# Designing a nanobody against a DUF5640 protein

How can a binder cover an oily patch while also satisfying the charges around it? This site, on a DUF5640 domain-containing protein from Planococcaceae, combined strands rich in aromatic and methionine side chains with acidic and basic neighbors and glycine-rich loops. Covering nonpolar surface releases water favorably, but burying a polar group without a partner carries a cost.

Target sequence: MKWMRVLPIVLLTFLLAACGDSQLNLEGEWDANGSDGVAGSFDFKNNDLLTMDFGAMKFSYEWEVKGNQLHIVDKKDGEVKRDYFYEIEQHDKENITLYELDEDGKRVEGATIKLSK

Starting nanobody (VHH): QVQLVESGGGLVQAGASLRLSCAASGSISSSAFLIFGWYRQAPGKQRELVAAIIVRDERTNYADSVKGRFTISRDRAKNMVYLQMNSLKPEDTAVYYCNFRPLFTEDDSDSWGQGTQVTVSS

Co-folded model of the target and the binder:
């Protein structure tokens, strides 16, 4: 029972979360510029709607963030048809890089999207 | 670097169909949201995007002026992207271009090919 008062270590975990003072928050409209030619506007709305706007044409997805990963989902009739995973690197409140992840959770070489406000 | 070659244009009468082809040489990125687009430019007008496909998941969208008449599609095995143009109208007369960057600046002018002329007579 002497542990295991490792509860003070849990407090340090909260301090690490506080180090993300700018907080990881994708909500809102971002200019998107991909390393492979993707360019447009990404609007991460409340309630899990993502709109990708490429000028006169728009595409809608669902999105969620768990930890430092962005999950983008294409559903039809309540079923997942496709999904995509990105690792989020936040540089500041207005600049984020998304790194595409493969099925093993490893970064795909040269597959990035830069989001800026 | 991907190289793109447009073909399949011609002179047709209103109501006819044409199928444009875009041959890609080299590797196309596997990025989830890479957009492939068909653009057109009529004399005295700016280049406009008329059809787009997200390469990996093949979701499509169209300009209002061509919805229901034009269909964009992809053949992954042949590295081809197509534009099926049905019920052609004189206002569809333009040079047609393919490109995988739906938003372009003047600095990207080197990425445009010669295009393929489509002329629709009344």
């Amino acid at each position: 029972m002497k542990w295991m008062r490792v509860l003070p270590i849990v407090l340090l975990t909260f301090l690490l979360a506080a180090c993300g003072d700018s907080q990881l928050n994708l909500e809102g409209e971002w200019d998107a510029n991909g390393s492979d030619g993707v360019a447009g506007s990404f609007d991460f709305k409340n309630n899990d709607l993502l709109t990708m706007d490429f000028g006169a044409m728009k595409f809608s997805y669902e999105w969620e963030v768990k930890g430092n990963q962005l999950h983008i989902v294409d559903k039809k009739d309540g079923e997942v048809k496709r999904d995509y995973f990105y690792e989020i690197e936040q540089h500041d409140k207005e600049n984020i890089t998304l790194y595409e992840l493969d099925e093993d959770g490893k970064r795909v070489e040269g597959a990035t999207i830069k989001l800026s406000k | 670097q991907v190289q793109l070659v447009e073909s399949g244009g011609g002179l047709v009468q209103a109501g006819a169909s044409l199928r444009l082809s875009c041959a890609a040489s080299g590797s196309i990125s596997s990025s989830a949201f890479l957009i492939f687009g068909w653009y057109r430019q009529a004399p005295g007008k700016q280049r406009e995007l008329v059809a787009a496909i997200i390469v990996r998941d093949e979701r499509t969208n169209y300009a209002d002026s061509v919805k229901g008449r034009f269909t964009i599609s992809r053949d992954r095995a042949k590295n081809m992207v197509y534009l099926q143009m049905n019920s052609l109208k004189p206002e569809d007369t333009a040079v047609y271009y393919c490109n995988f960057r739906p938003l372009f600046t003047e600095d990207d002018s080197d990425s445009w090919g010669q295009g393929t002329q489509v002329t629709v007579s009344s």

The structures were computed rather than measured, so every effect on binding described here is a prediction. Numbering runs sequentially along each chain and follows no antibody scheme. Every swap was made in the binder, and each design was compared with the baseline, the best design up to that point.

## The binder's loops at the aromatic strands

The first design combined I35S, R56K, R59Y and F100Y, and it was disfavored by the calculation. In the starting binder, Ile35 had rested on target Phe54, Arg56 had formed a salt bridge with target Glu100, and Arg59 had lain against target Phe59, Tyr61 and Asp74. The variant could not be placed reliably, leaving its contacts unknown and no single swap to blame.

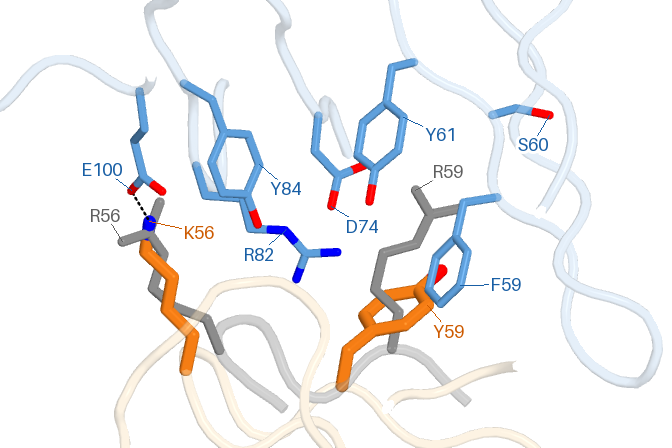
R59Y and R56K near target Phe59, Tyr61, Asp74 and Glu100, with old side chains gray, new ones orange and target residues blue. Dashes in these pictures mark polar contacts in a single prediction; the description keeps to bonds found in a majority of the models.

With V55F and R59N, computed binding went up, and this design became the baseline. In CDR2, Asn59 kept arginine's contacts with target Phe59 and Tyr61 and its hydrogen bond to the backbone of target Ser60, giving up only target Asp74. A short, neutral amide apparently sufficed there. Position 55 had no consistent contact before or after, though its contribution could not be separated out.

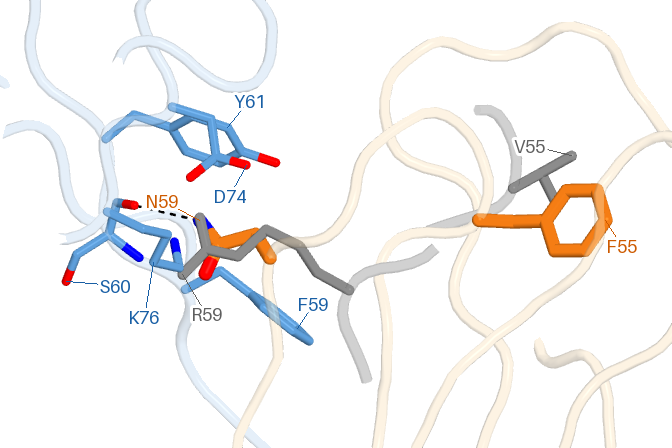
R59N and V55F with target Phe59, Ser60, Tyr61, Asp74 and Lys76.

I54N alone gave a much poorer predicted binder. Binder Ile54 had leaned on the ring of target Phe59, and the asparagine variant had no dependable pose. An amide is similar in size to isoleucine but needs hydrogen-bond partners, so the likely problem was polarity at a nonpolar contact.

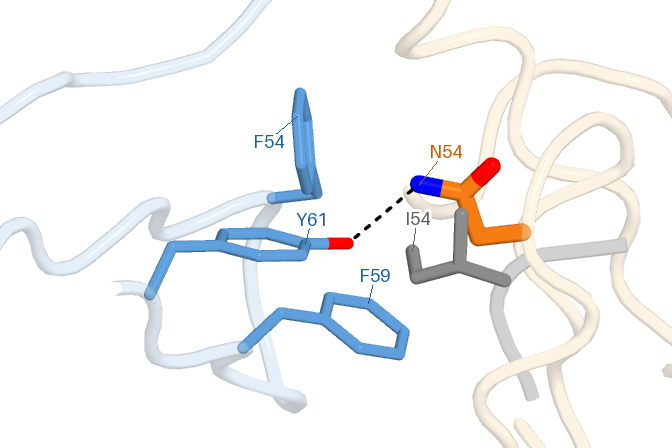
I54N beside target Phe54, Phe59 and Tyr61.

The single swap F33Y was expected to reduce affinity. Phe33, in the binder's CDR1, had sat among target Met52, Tyr61, Ile72, Tyr84 and Ile113. The new complex was too uncertain to interpret, but this largely hydrophobic pocket may have offered neither room nor a partner for the added hydroxyl.

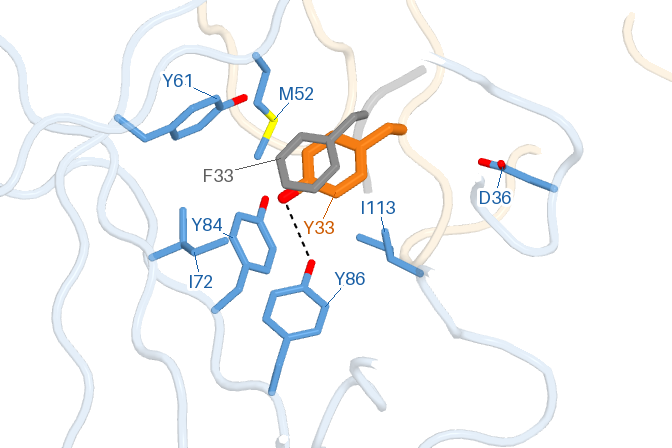
F33Y with target Met52, Tyr61, Ile72, Tyr84, Tyr86 and Ile113.

## CDR3 and the acidic loop

D108P was strongly favored by the calculation and was carried forward. Binder Asp108 had made no lasting contact, whereas the proline settled against target Asp36. Binder Ile35, Ala52 and Arg101 also gained contact with target Met57, while binder Ser31 let go of Asp36. Removing a negative charge near an acidic loop and stiffening CDR3 were both plausible reasons for the gain.

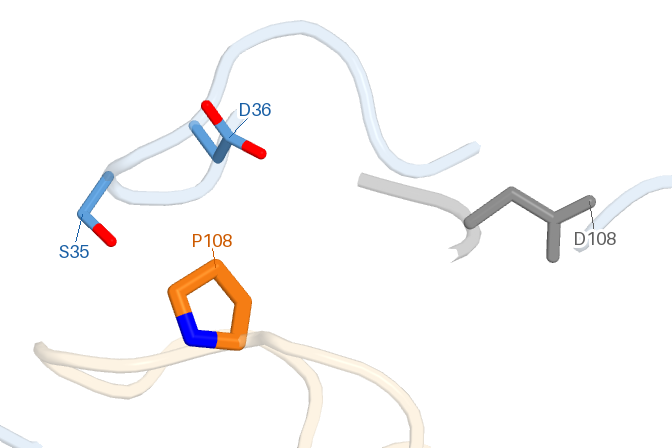
D108P near target Ser35 and Asp36, with the old binder superimposed on the new pose.

## The polar rim

The design carrying I54V, R56Q, E106D and S109I was expected to be a stronger binder, and it replaced the baseline. Binder Val54 preserved the nonpolar contact with target Phe59. Arg56 had by then only grazed target Arg82 and Tyr84; Gln56 lay against Tyr84 and made a backbone hydrogen bond with Arg82, without setting one positive charge beside another. Binder Asp106 formed a backbone-to-backbone hydrogen bond with target Gly110 in place of Glu106's bond to target Ser35, and Ile109 made no regular contact. The credit belonged to the set.

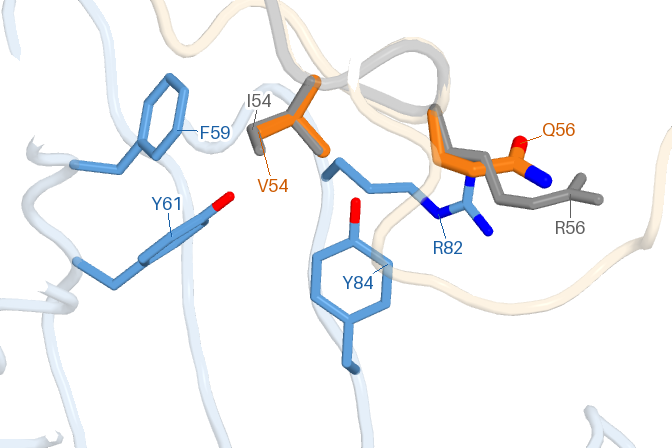
R56Q and I54V with target Phe59, Tyr61, Arg82 and Tyr84.

L34K with Q56D left computed binding essentially unchanged, so the baseline stood. Binder position 34 had no stable contact as either residue. Asp56 gave up glutamine's hydrogen bond and only brushed target Arg82 and Tyr84, so placing an acid near the arginine produced no salt bridge.

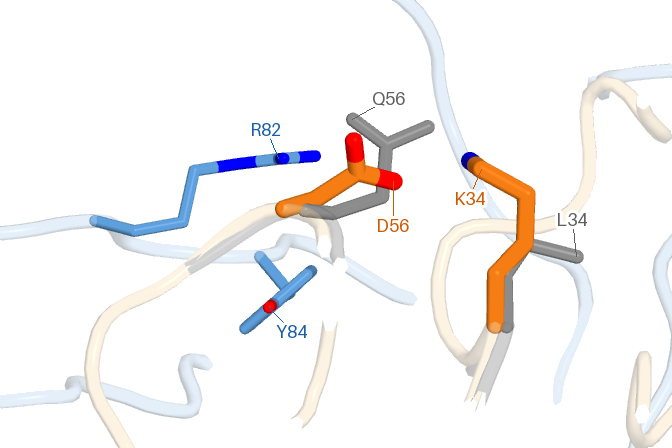
Q56D and L34K, shown with target Arg82 and Tyr84.

Pairing S30V with Q56D made a poorer predicted binder. Binder residue 30 remained at the fringe near target Glu100, and Asp56 touched target Arg82 without glutamine's hydrogen bond. Elsewhere, binder Phe33 lost target Ile113, and binder Ile35 lost target Phe54. These indirect losses of hydrophobic contact may have mattered more than the swapped side chains themselves.

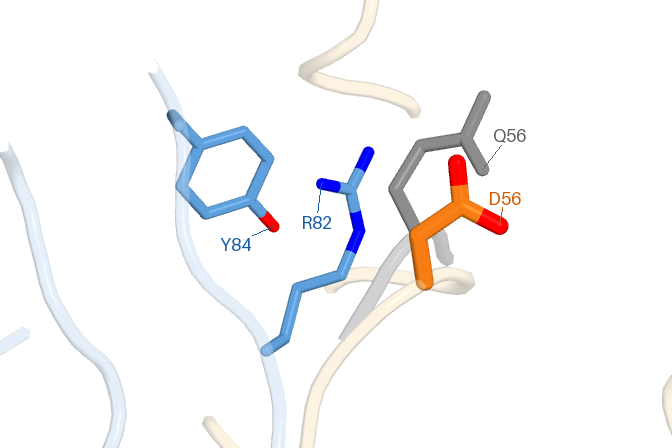
Q56D next to target Arg82 and Tyr84.

## The hydrophobic center and its borders

Computed binding fell sharply with I35T and F104M. Binder Ile35 had spanned target Phe54, Met57 and Phe59, while Phe104 in CDR3 had nestled among target Ala32, Asn33, Gly34, Ala39, Phe42, Phe54 and Ile113. No trustworthy pose emerged for the variant. Threonine added polarity and methionine replaced a flat ring with a flexible chain, and either could have loosened this region.

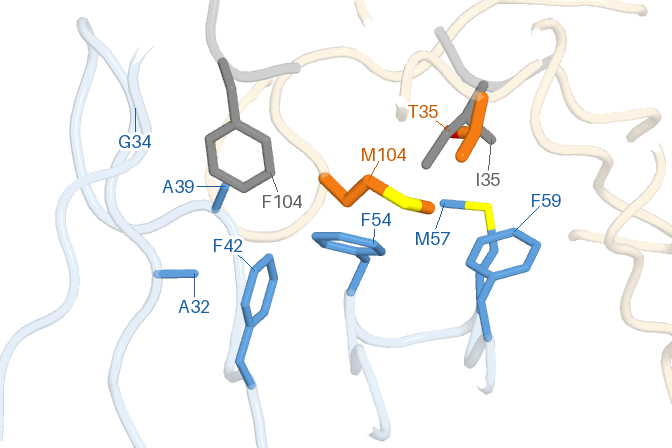
F104M and I35T near target Ala39, Phe42, Phe54, Met57 and Phe59, with the variant overlaid on the earlier design's pose.

A design with A32K, V54A, T60A and D106Y was heavily disfavored by the calculation. Binder Ala32 had touched target Tyr84 and bonded through its backbone to target Glu100. Val54 had covered target Phe59, Asp106 had held target Gly110, and Thr60 had been marginal. Crowding at position 32 or lost coverage at 54 could have been responsible, but the variant's placement was too doubtful to tell.

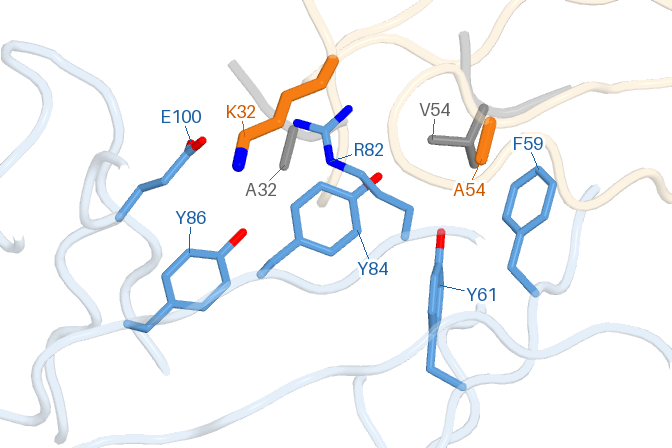
A32K and V54A near target Phe59, Tyr61, Tyr84 and Glu100, with the variant placed on the earlier design's pose.

Together, S29G, S30V, Q56D and P102N were expected to enhance affinity, and all were kept. Binder positions 29 and 102 had no persistent contacts before or after, Val30 stayed peripheral, and Asp56 again lost glutamine's hold on target Arg82. New contacts arose elsewhere, with binder Ser31, Phe33 and Leu103 reaching target Ala111, Ile72 and Ala39, respectively. Because S30V and Q56D had been disfavored on this same baseline, adding S29G and P102N made the difference, perhaps by changing how the loops could bend.

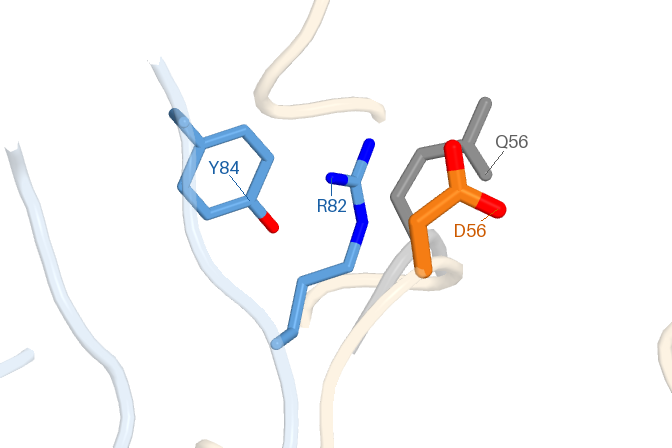
Q56D with target Arg82 and Tyr84.

The combination of S31E, F33L, N61S and F104L was expected to be a far weaker binder. Binder Leu33 touched target Phe42, Phe54 and Ile113 but no longer reached Met52, Tyr61, Ile72, Tyr84 or Tyr86. Binder Leu104 gained a backbone bond to target Ser35, yet retained only Ile113 from the ring's former surroundings. Glu31 lost target Ala111, while Ser61 preserved the hydrogen bond to the backbone of target Lys58. The pattern suggested that the leucines were too small to replace the rings, although neither was tested alone.

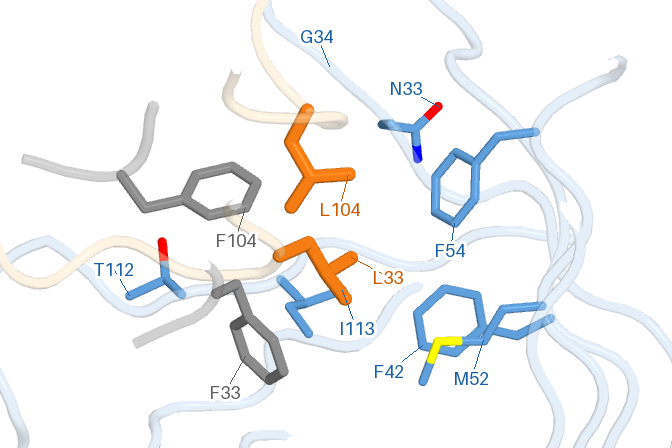
F104L and F33L with target Phe42, Met52, Phe54 and Ile113, the old binder superimposed on the new pose.

V54L and F104W also sent computed binding steeply down. Binder Leu54 still met target Phe59. Trp104 kept target Phe42, Phe54 and Ile113 and added a backbone bond with Thr112, but lost Ala32, Asn33 and Ala39. Binder Ile35 also slipped off target Phe59, and binder Asp57 lost close packing with target Tyr61 and Asp74. Extra bulk at either swapped position may have disturbed the fit.

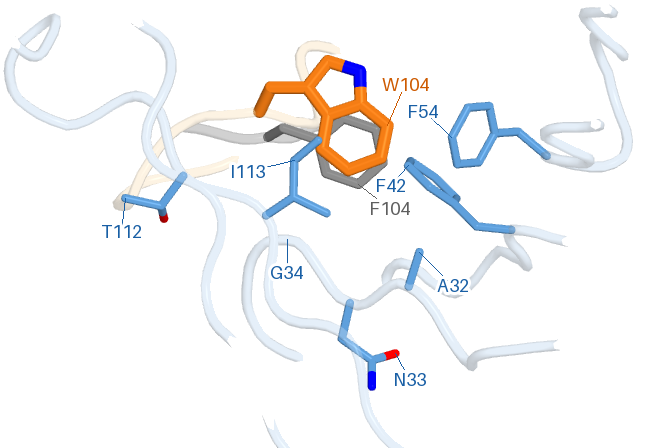
F104W among target Ala32, Asn33, Phe42, Phe54, Thr112 and Ile113.

With A32R and N59L, the design was a much poorer predicted binder. Binder Arg32 formed a salt bridge with target Glu100, but the pose shifted. Leu59 stayed on target Phe59 while losing Tyr61 and the bond to the Ser60 backbone, which a hydrocarbon side chain cannot make. Binder Asp57 lost its hydrogen bond to target Tyr61 as well. The new ion pair apparently did not repay these losses.

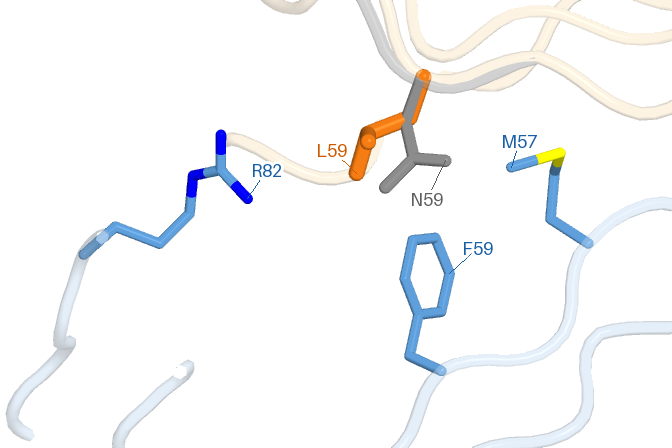
N59L near target Met57, Phe59 and Arg82, with the old binder overlaid on the new pose.

## The flanks of CDR1 and CDR3

I28L made no appreciable difference to predicted affinity and was not kept. Neither binder side chain engaged the target consistently. Binder Val30 gained target Ala111 and Ser31 bonded to target Glu100, while binder Phe33 lost target Ile72 and Ile113, changes that may have offset one another.

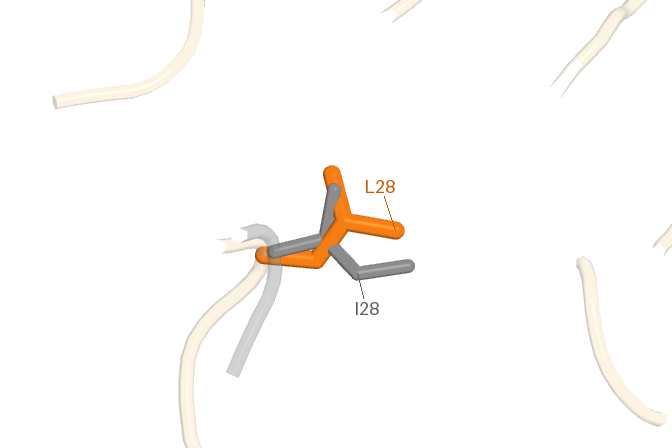
I28L, with no target residue close enough to be drawn.

L34K and T105D produced a better predicted binder, which became the baseline. Binder Lys34 again lacked regular contacts, and Asp105 gave up threonine's hydrogen bonds with target Ser35 and Gly110. However, binder Asp106 picked up a backbone bond with Ser35, and binder Val30 and Pro108 gained contact with target Val108 and Asp36, respectively. The swapped residues' own contacts did not explain the gain; the loops may have settled differently.

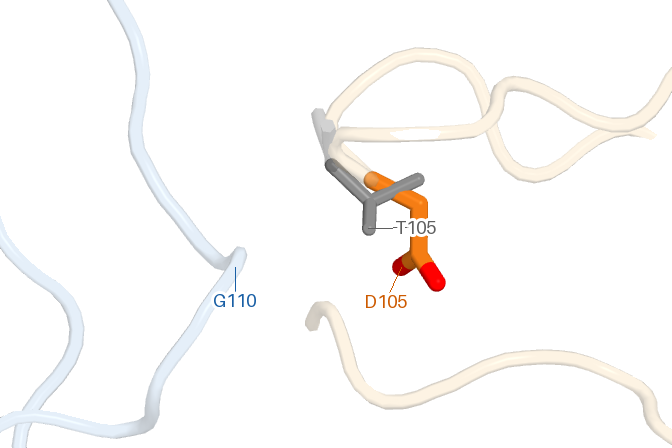
T105D beside target Gly110.

## Across the CDR1, CDR2 and CDR3 contacts

Computed binding went down with I35V, R101H, L103K and D105R. Binder Val35 retained all of isoleucine's partners. His101 kept target Met57 and added Phe54 and a bond to the Ala39 backbone, while Lys103 added hydrogen bonds to the backbone at target Gly34 and Gly37. Arg105 found no lasting partner, and binder Ser31 and Glu58 lost target Ala111 and Lys81, respectively. The contacts gave no clear cause, a reminder that extra hydrogen bonds need not raise predicted affinity.

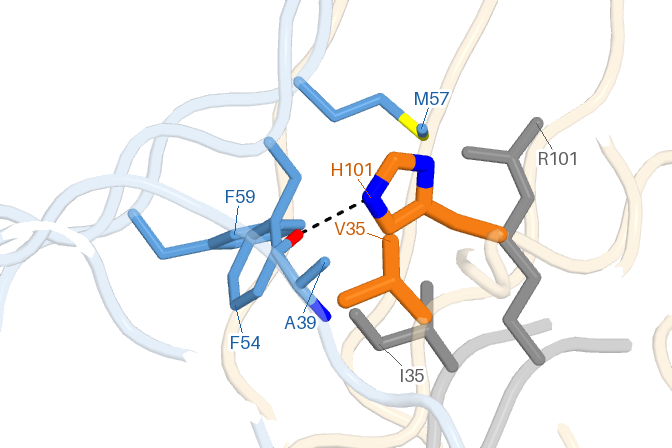
I35V and R101H with target Ala39, Phe54, Met57 and Phe59.

I35V, D57A, N59H and P108Y were together expected to reduce affinity greatly. Binder Asp57 had hydrogen-bonded to target Tyr61 and Tyr84, whereas alanine merely touched target Arg82. Binder His59 bonded to target Asp74 but lost Tyr61 and the Ser60 backbone bond. Val35 lost target Phe54 this time, and Tyr108 still met target Asp36. Dismantling the CDR2 hydrogen bonds was a plausible cause, even though it removed a like-charge approach between binder Asp57 and target Asp74.

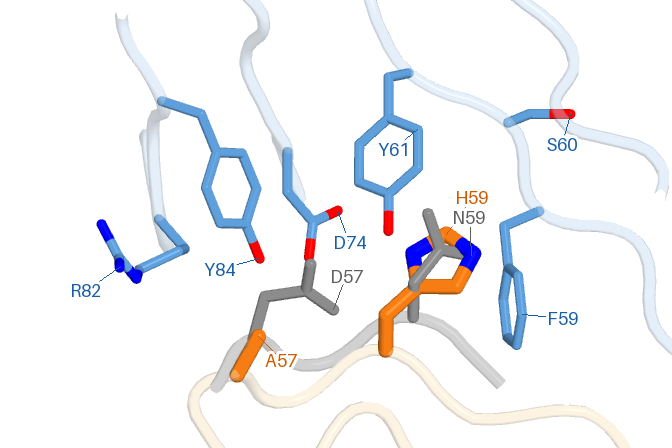
N59H and D57A with target Phe59, Ser60, Tyr61, Asp74, Arg82 and Tyr84.

## The complex as a whole

The best design overall was the baseline reached with L34K and T105D. It was a far better predicted binder than the start, with a confidently modeled interface. It carried S29G, S30V, L34K, I54V, V55F, R56D, R59N, P102N, T105D, E106D, D108P and S109I.

Final nanobody: QVQLVESGGGLVQAGASLRLSCAASGSIGVSAFKIFGWYRQAPGKQRELVAAIVFDDENTNYADSVKGRFTISRDRAKNMVYLQMNSLKPEDTAVYYCNFRNLFDDDPIDSWGQGTQVTVSS

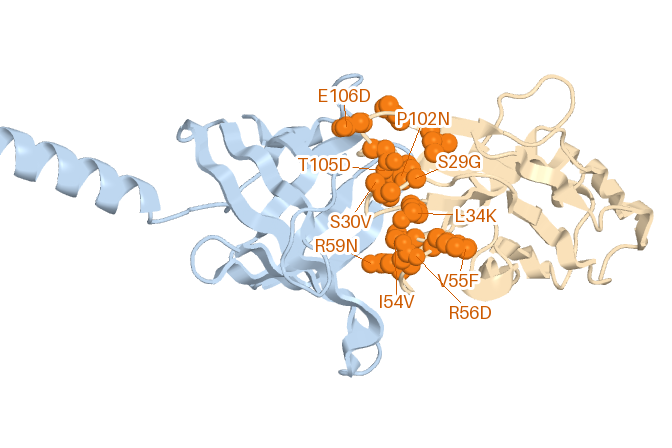
The whole final complex, with the target pale blue, the binder pale orange and side chains that differ from the start as orange spheres.

## What this target wants from a binder

The predictions favored phenylalanine at binder positions 33 and 104, the first in the pocket around target Met52, Tyr61 and Tyr84, the second against target Phe42, Phe54 and Ile113. Binder Ile35 and a compact, branched hydrophobe at 54 helped cover the target's Phe54, Met57 and Phe59 patch.

Along the polar edge, the calculations favored keeping binder Asp57 bonded to the target's tyrosines, with Asn59 and Asn61 bonded to its strand backbone and a small alanine at 32. In CDR3, they favored Pro108 beside target Asp36, the clearest single gain, and a backbone at 106 able to meet target Ser35 and Gly110.

The predictions argued against adding polarity at binder positions 33 and 54, where single swaps supplied the evidence. Less directly, they disfavored resizing the phenylalanines, making position 35 polar, placing a long basic side chain at 32, or giving up the CDR2 hydrogen bonds. Peripheral positions such as 30 and 56 depended on their context and were best judged by whether the central contacts survived.